Biochemist: Which surface does this minibinder cover on its target, a DUF6998 domain-containing protein from the Terrabacteria group?

The target sequence is MENPKTIQVDNKLINIIKSAIDVALEYEAATNGKRKLGITGEVGEVLVCHQLGLRLVLDSRSEGFDAMDKDGLRVQIKTRRSETEGLPRDAGRTGIFSKHEFDYALLVLLDHEYELREIWQVDYNKLKPIIEKQKRRQPNLSSFKGVGEKIFDNNP

The starting design is MSKEELEERIEELERQLESLQQQILQIFQQMLELLAEMQNGRATEKQEEQFENALEEYNQLAEEFKRVARRYRRALRRLEEAEEEQ

Predicted structure:
Amino acid sequence: MENPKTIQVDNKLINIIKSAIDVALEYEAATNGKRKLGITGEVGEVLVCHQLGLRLVLDSRSEGFDAMDKDGLRVQIKTRRSETEGLPRDAGRTGIFSKHEFDYALLVLLDHEYELREIWQVDYNKLKPIIEKQKRRQPNLSSFKGVGEKIFDNNP
Amino acid sequence: MSKEELEERIEELERQLESLQQQILQIFQQMLELLAEMQNGRATEKQEEQFENALEEYNQLAEEFKRVARRYRRALRRLEEAEEEQ
Repeated sequence: MENPKTIQVDNKLINIIKSAIDVALEYEAATNGKRKLGITGEVGEVLVCHQLGLRLVLDSRSEGFDAMDKDGLRVQIKTRRSETEGLPRDAGRTGIFSKHEFDYALLVLLDHEYELREIWQVDYNKLKPIIEKQKRRQPNLSSFKGVGEKIFDNNP
Repeated sequence: MSKEELEERIEELERQLESLQQQILQIFQQMLELLAEMQNGRATEKQEEQFENALEEYNQLAEEFKRVARRYRRALRRLEEAEEEQ
């Protein structure tokens, strides 16, 4: 198996994503919050890879994971953004986890303005029982946090 | 402008926003692929030029999106005003 094509998240990519955030926020404002650009996943992936020094996988759909760390471990990233002030609610869902092999997962929590607030990490072995109990492979945030560790906190 | 004409304009503006969103996503993926080549030291001078052109197009699409979004907001406000006059 060839190694997936990856990219380091540098300041060029950060500036591009900041521009995308401005567009997304203007669209939401124009529609009184009723329409969104749906870029939460891309923003979360870029921000967390920059924060943790991970390499972003270019074709994550084919690979089944979103990033690789410096030790070559495969990382799946799930991002949630709060619809209001504060953090996403714990009863919310993380999103569907891939059936592909990965080594650990990150839960990325953004506030309403797409600011990175928290990152939680869970090894695959601890996460597997929780996601396999569900037909849709979509645990809630509290279940993920319950077996995980908060590794980044930028709350005011 | 009539209520019906406003509703048709709103629908057209929504189609424009959806089209611009798709174009922005496509150019973003293209930029990622070019950045990967540039980071590995494999990028030709032509590929570096392609990245700069893609970045310029991205910026133009983002500005156009914002202009259309402002027109959309204005059209929605006019529709509200037309409904209040009834």

Structural biologist: Its two helices lie along the target's helix running from about K12 to T31, whose hydrophobic face includes L13, I16, V23 and Y27. They also reach target loops around I7, L37 and L58. All structures and outcomes here come from computational prediction, with no binding measured in the laboratory.

Biochemist: Each variant is built on the best design so far, the incumbent, and compared with it. What does Q39K do?

Structural biologist: It is expected to be a much weaker binder. Q39, in the binder's first helix, rests against target I7 and Q8 and hydrogen-bonds to D10 and the Q8 backbone. Lysine could pair with D10 but lacks the amide, which may matter more. The variant cannot be placed reliably on the target.

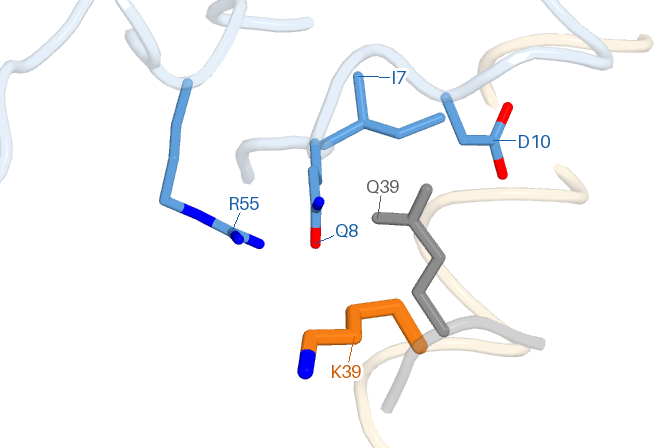
Q39K overlaid on the earlier pose near target I7, Q8, D10 and R55, with the old side chain gray, the new one orange and target residues blue. In every panel, a dashed line is a polar contact in that particular model; only those that persist from model to model count as bonds in the text.

Biochemist: And E33M, in the same helix?

Structural biologist: Predicted binding is about unchanged, so the incumbent stays. E33 only grazes target L58, and methionine finds no lasting partner. Binder E14 loses its salt bridge to target R35, and binder L32 its contact with L58, at little apparent cost.

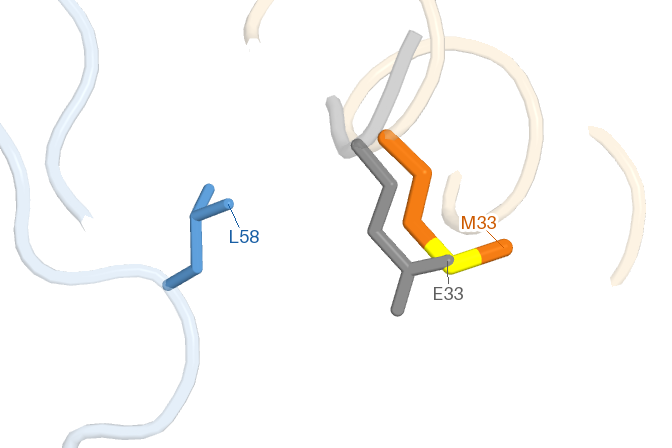
E33M beside target L58.

Biochemist: What about Q39H?

Structural biologist: Expect a far weaker binder, with an uncertain binding position. Histidine can donate and accept hydrogen bonds, but its rigid ring probably cannot reproduce glutamine's reach to the target's Q8 backbone and D10.

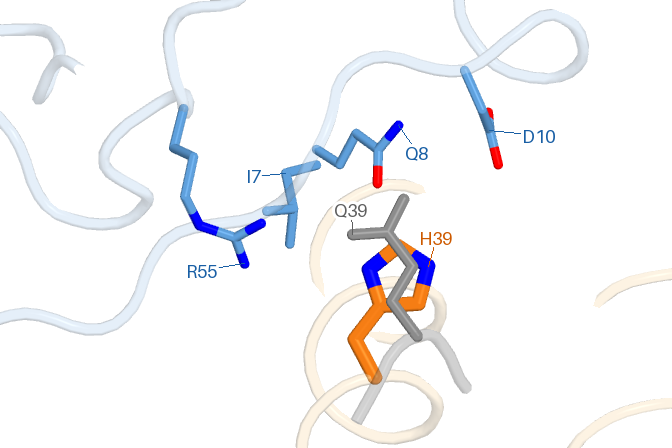
Q39H near target I7, Q8, D10 and R55.

Biochemist: How does L32R fare?

Structural biologist: It is predicted to be a much weaker binder. L32, in the first helix, nestles against target L13 and L58. Arginine would push a charge between those leucines, a plausible reason why no convincing complex emerges.

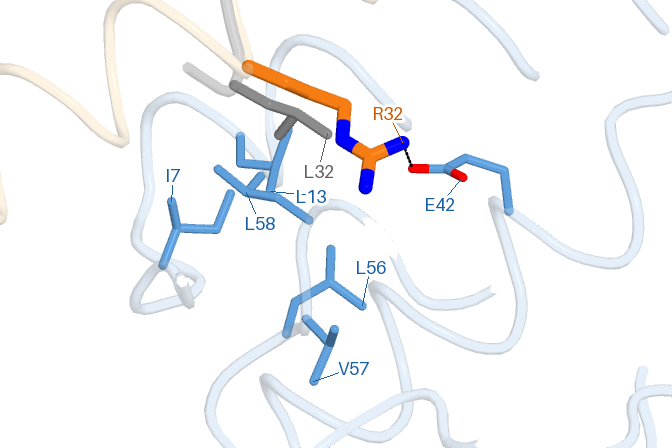
L32R among target I7, L13, E42, L56, V57 and L58.

Biochemist: Suppose Q39L is combined with R73M.

Structural biologist: A far weaker binder is expected, and its placement is unclear. Leucine cannot make Q39's side-chain hydrogen bonds, while methionine removes the charge from R73, which lies against target A30 from the second helix. I suspect Q39L, given the earlier substitutions, but the pair cannot be separated.

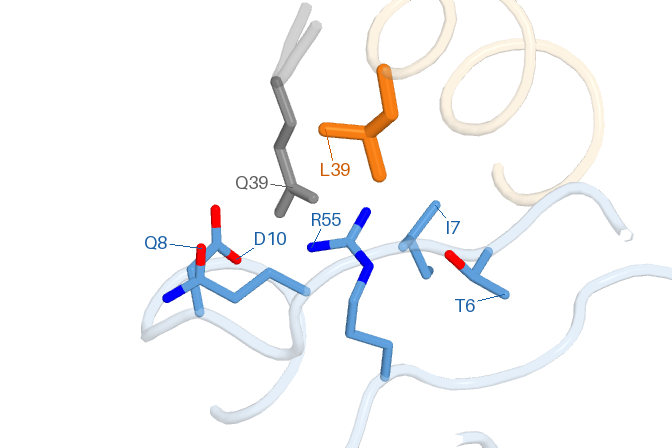
Q39L near target T6, I7, Q8, D10 and R55.

Biochemist: What happens with A69K, in the second helix?

Structural biologist: That should be a much weaker binder, with no dependable model of the complex. A69 just brushes target E26 and A30. Lysine looks like a natural partner for E26, so those contacts don't explain the result. Perhaps a long, charged side chain fits poorly here.

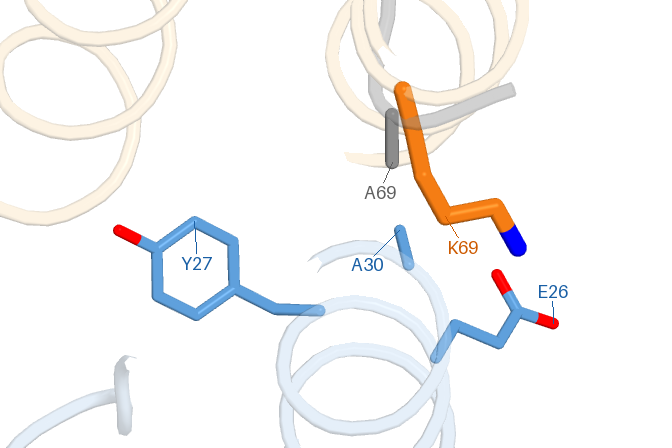
A69K facing target E26, Y27 and A30.

Biochemist: And E18T together with L32S?

Structural biologist: The prediction is a far weaker binder that never settles into a clear position. Threonine cannot keep E18's salt bridge from the first helix to target R35, and serine is small and polar where L32 covered target L13 and L58. Either loss could be responsible.

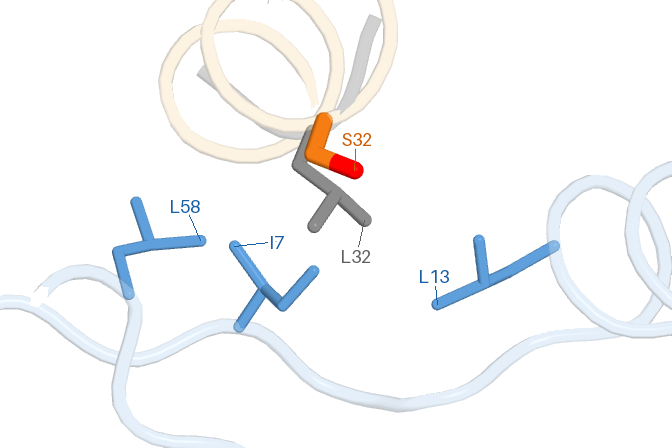
L32S near target I7, L13 and L58.

Biochemist: What about Q39R with R73K?

Structural biologist: This too is expected to be a much weaker binder, its position unresolved. Lysine preserves the charge of R73 beside target A30, whereas arginine replaces Q39's compact amide with a longer, charged group. The latter seems the likelier cause, though it isn't isolated.

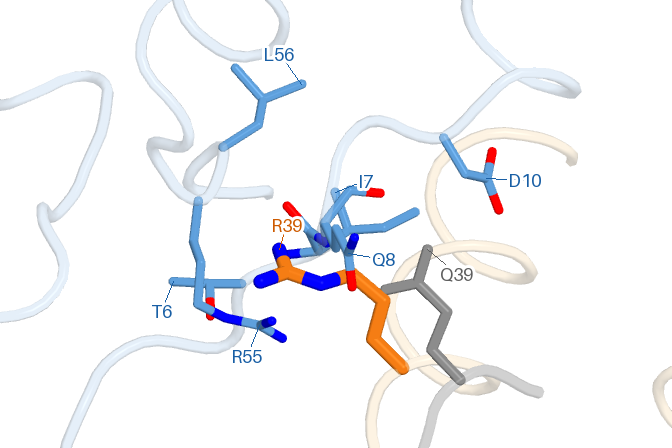
Q39R overlaid on the earlier pose near target T6, I7, Q8, D10, R55 and L56.

Biochemist: How do A36L, L55N and K66F behave together?

Structural biologist: They give what is predicted to be a far weaker binder, with no trustworthy placement. In the first helix, leucine adds bulk where A36 skims target T6, I7 and L58. In the second, asparagine puts a polar group where L55 meets target I16, and phenylalanine removes K66's positive charge beside target E26. Any of these might hurt.

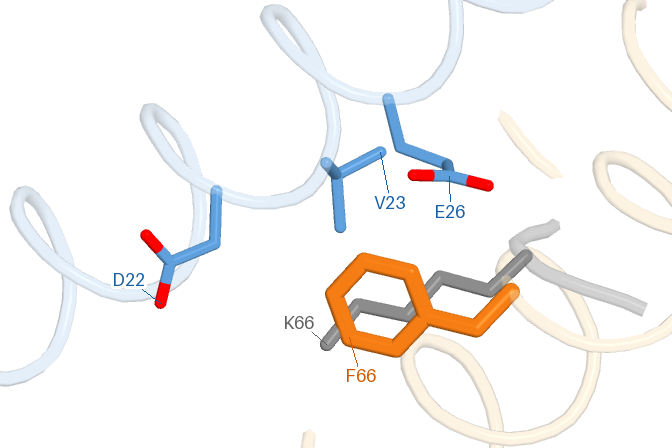
K66F near target D22, V23 and E26.

Biochemist: And F28I, Q39L and K66R?

Structural biologist: Again, expect a much weaker binder whose position is in doubt. F28 spreads its ring from the first helix across target L13, I16 and I17, which the smaller isoleucine may cover poorly. Q39L gives up the amide, while K66R keeps a positive charge near target E26. The blame cannot be apportioned.

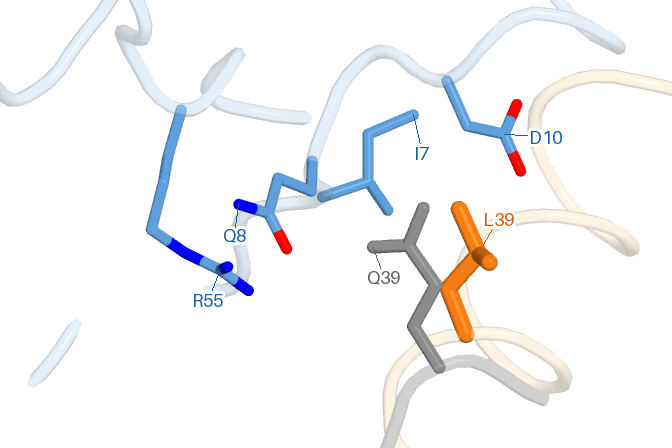
Q39L beside target I7, Q8, D10 and R55.

Biochemist: What does Q29Y do?

Structural biologist: It is expected to be a stronger binder, and becomes the incumbent. Q29, in the first helix, hardly reaches target L58. Tyrosine hydrogen-bonds to target E42, and binder E33 gains a salt bridge to target K5. The long, rigid side chain presumably delivers its hydroxyl to an acid that glutamine left unused.

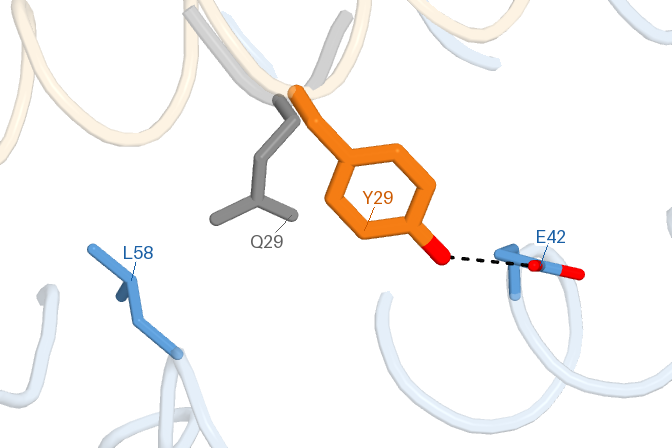
Q29Y with target E42 and L58.

Biochemist: Keeping Y29, what about L17F?

Structural biologist: The prediction is a stronger binder, so F17 is carried forward too. Both leucine and phenylalanine lie against target Y27 from the first helix. The partner is unchanged, but an aromatic ring probably offers the tyrosine a broader surface.

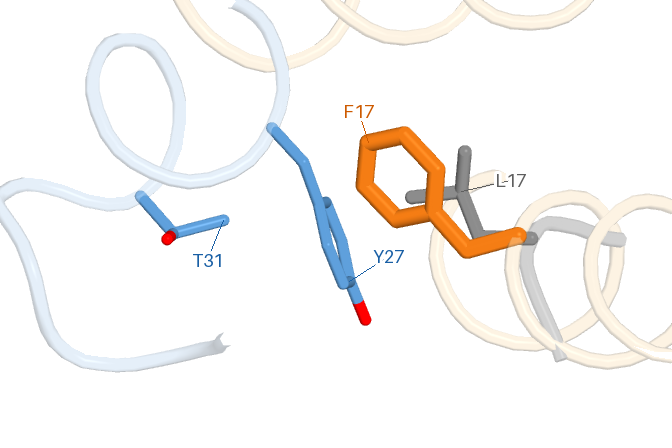
L17F near target Y27 and T31.

Biochemist: And changing that residue again, with F17V?

Structural biologist: A much weaker binder is expected, so F17 stays. Valine still touches target Y27, but binder E14 loses contact with target R35, and binder Q21 loses its hydrogen bond to the target's L37 backbone. Size seems to matter here, perhaps because a larger side chain helps seat this stretch of helix.

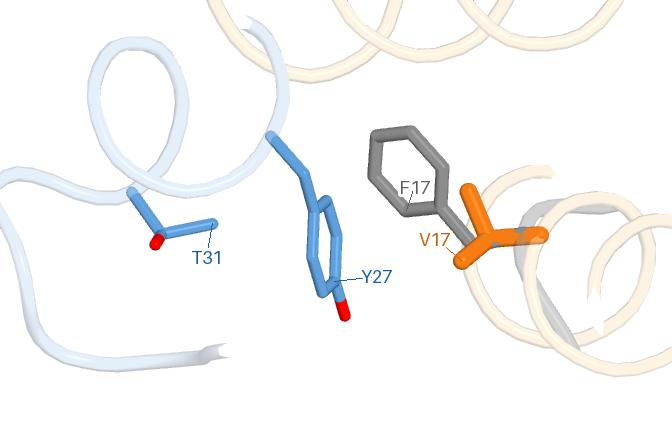
F17V near target Y27 and T31.

Biochemist: How about A69S?

Structural biologist: It is expected to be neither a stronger nor a weaker binder, and isn't kept. Serine meets target E26 more fully than alanine does, while binder L35 loses contact with target K12. A small hydroxyl appears tolerable where lysine was not.

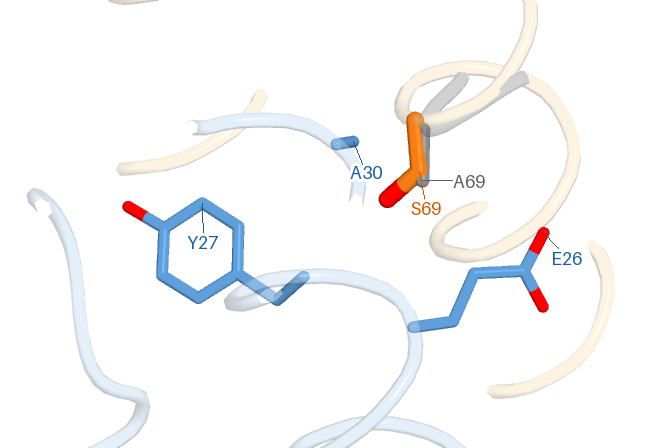
A69S facing target E26, Y27 and A30.

Biochemist: What follows from Q21E plus A36E, both in the first helix?

Structural biologist: This is predicted to be a stronger binder, and it takes over as incumbent. E21 still leans on target L37 but loses glutamine's hydrogen bond to its backbone. A36 touched target K5, and E36 extends to I7 and L58 as well. Binder E18 regains its salt bridge to target R35, while binder E33 and E37 lose theirs to K5. Added acid may suit these loops with their basic residues, but neither mutation can claim the gain alone.

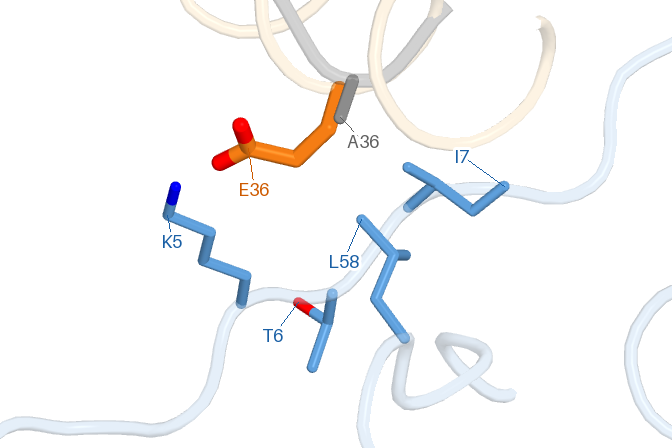
A36E among target K5, T6, I7 and L58.

Biochemist: From there, what about E37N, Y58K and A69H?

Structural biologist: Expect a far weaker binder that cannot be positioned with any certainty. E37 now has only glancing contact with target K5. Y58, in the second helix, lies against target I16 and hydrogen-bonds to its backbone, a dual role lysine would struggle to fill. Histidine adds a polar ring near target E26 and A30. Y58K looks suspect, but the other mutations may contribute.

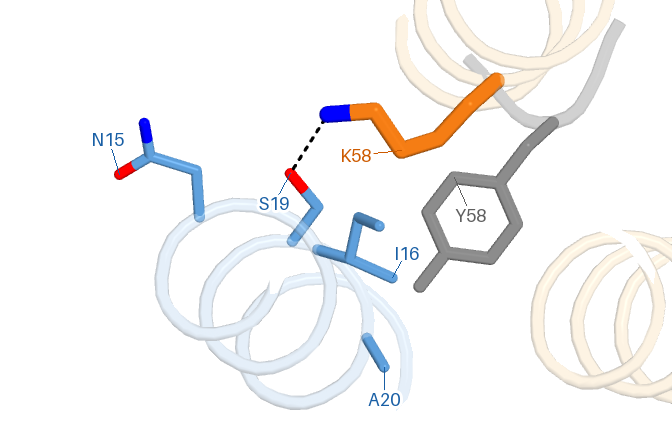
Y58K near target N15, I16, S19 and A20.

Biochemist: And F51L, in the second helix?

Structural biologist: That is expected to be a weaker binder, so F51 remains. Its ring lies along target K12, which leucine scarcely reaches. Binder Y58 picks up contact with target S19, but binder E18 loses its salt bridge to target R35. The ring probably covers lysine's hydrocarbon stem better.

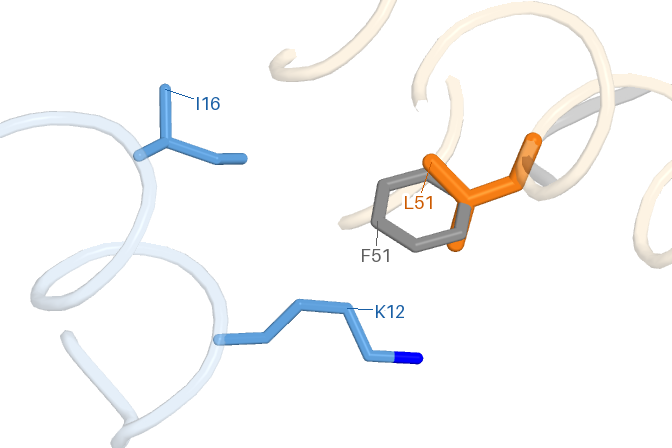
F51L beside target K12 and I16.

Biochemist: What about E18D, A62L and A69I?

Structural biologist: Together they should make a stronger binder, and all are kept. D18 preserves the salt bridge to target R35 with a shorter side chain. In the second helix, A62 only skims target S19 and V23, whereas L62 sits against both and A20. I69 now rests on target E26 and Y27. Binder E14 gains a backbone hydrogen bond with R35, and binder K66 leaves E26. Filling gaps along the target helix is a plausible explanation, though no mutation is isolated.

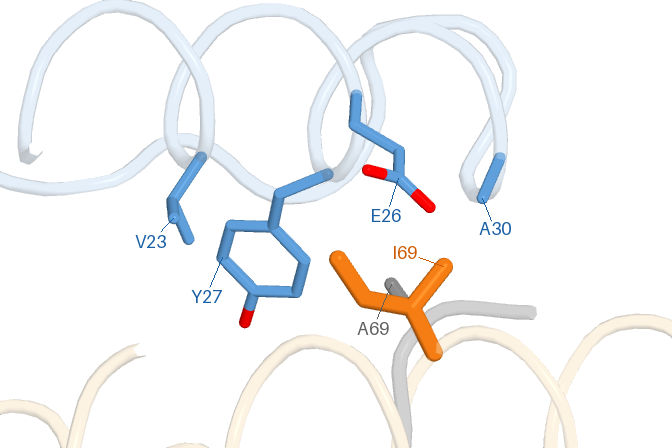
A69I against target V23, E26, Y27 and A30.

Biochemist: Which design is best overall?

Structural biologist: That variant, which carries L17F, E18D, Q21E, Q29Y, A36E, A62L and A69I. It is expected to be a much stronger binder than the starting design, and its interface is modelled with confidence.

Its sequence is MSKEELEERIEELERQFDSLEQQILQIFYQMLELLEEMQNGRATEKQEEQFENALEEYNQLLEEFKRVIRRYRRALRRLEEAEEEQ

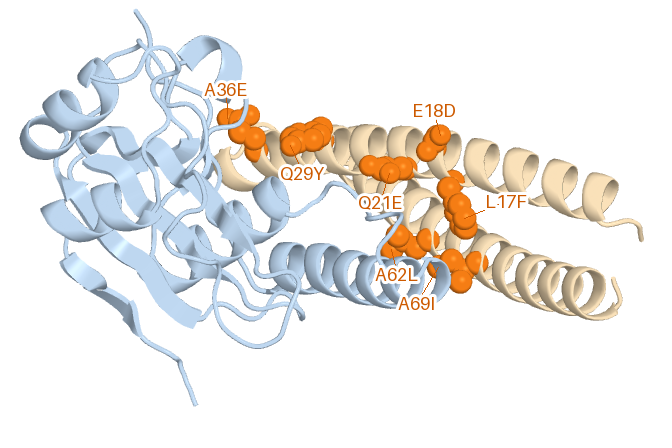
The final complex, with the target pale blue, the binder pale orange and side chains that differ from the start as orange spheres.

Biochemist: So what does this target want from a binder?

Structural biologist: The predictions favor hydrophobic cover along its helix. Binder F28, M31, L32, L55 and Y58 cover the patch around target L13 and I16, while L62, F65 and I69 continue over V23 and Y27. Aromatic rings are preferred at binder position 17, against target Y27, and at 51, against target K12.

Around that core they favor well-placed polar groups: binder Q39 bonding to the target's Q8 backbone, Y29 to target E42, and an acid at position 18 paired with target R35. Binder E21 and E36 belong to the best design, though their support, like that for D18, L62 and I69, comes only from combined mutations.

They argue against replacing Q39, putting arginine at 32 or lysine at 69, and shrinking the rings at 17 or 51. An opposite charge nearby on the target is not enough to justify a mutation, since the side chain apparently has to fit as well.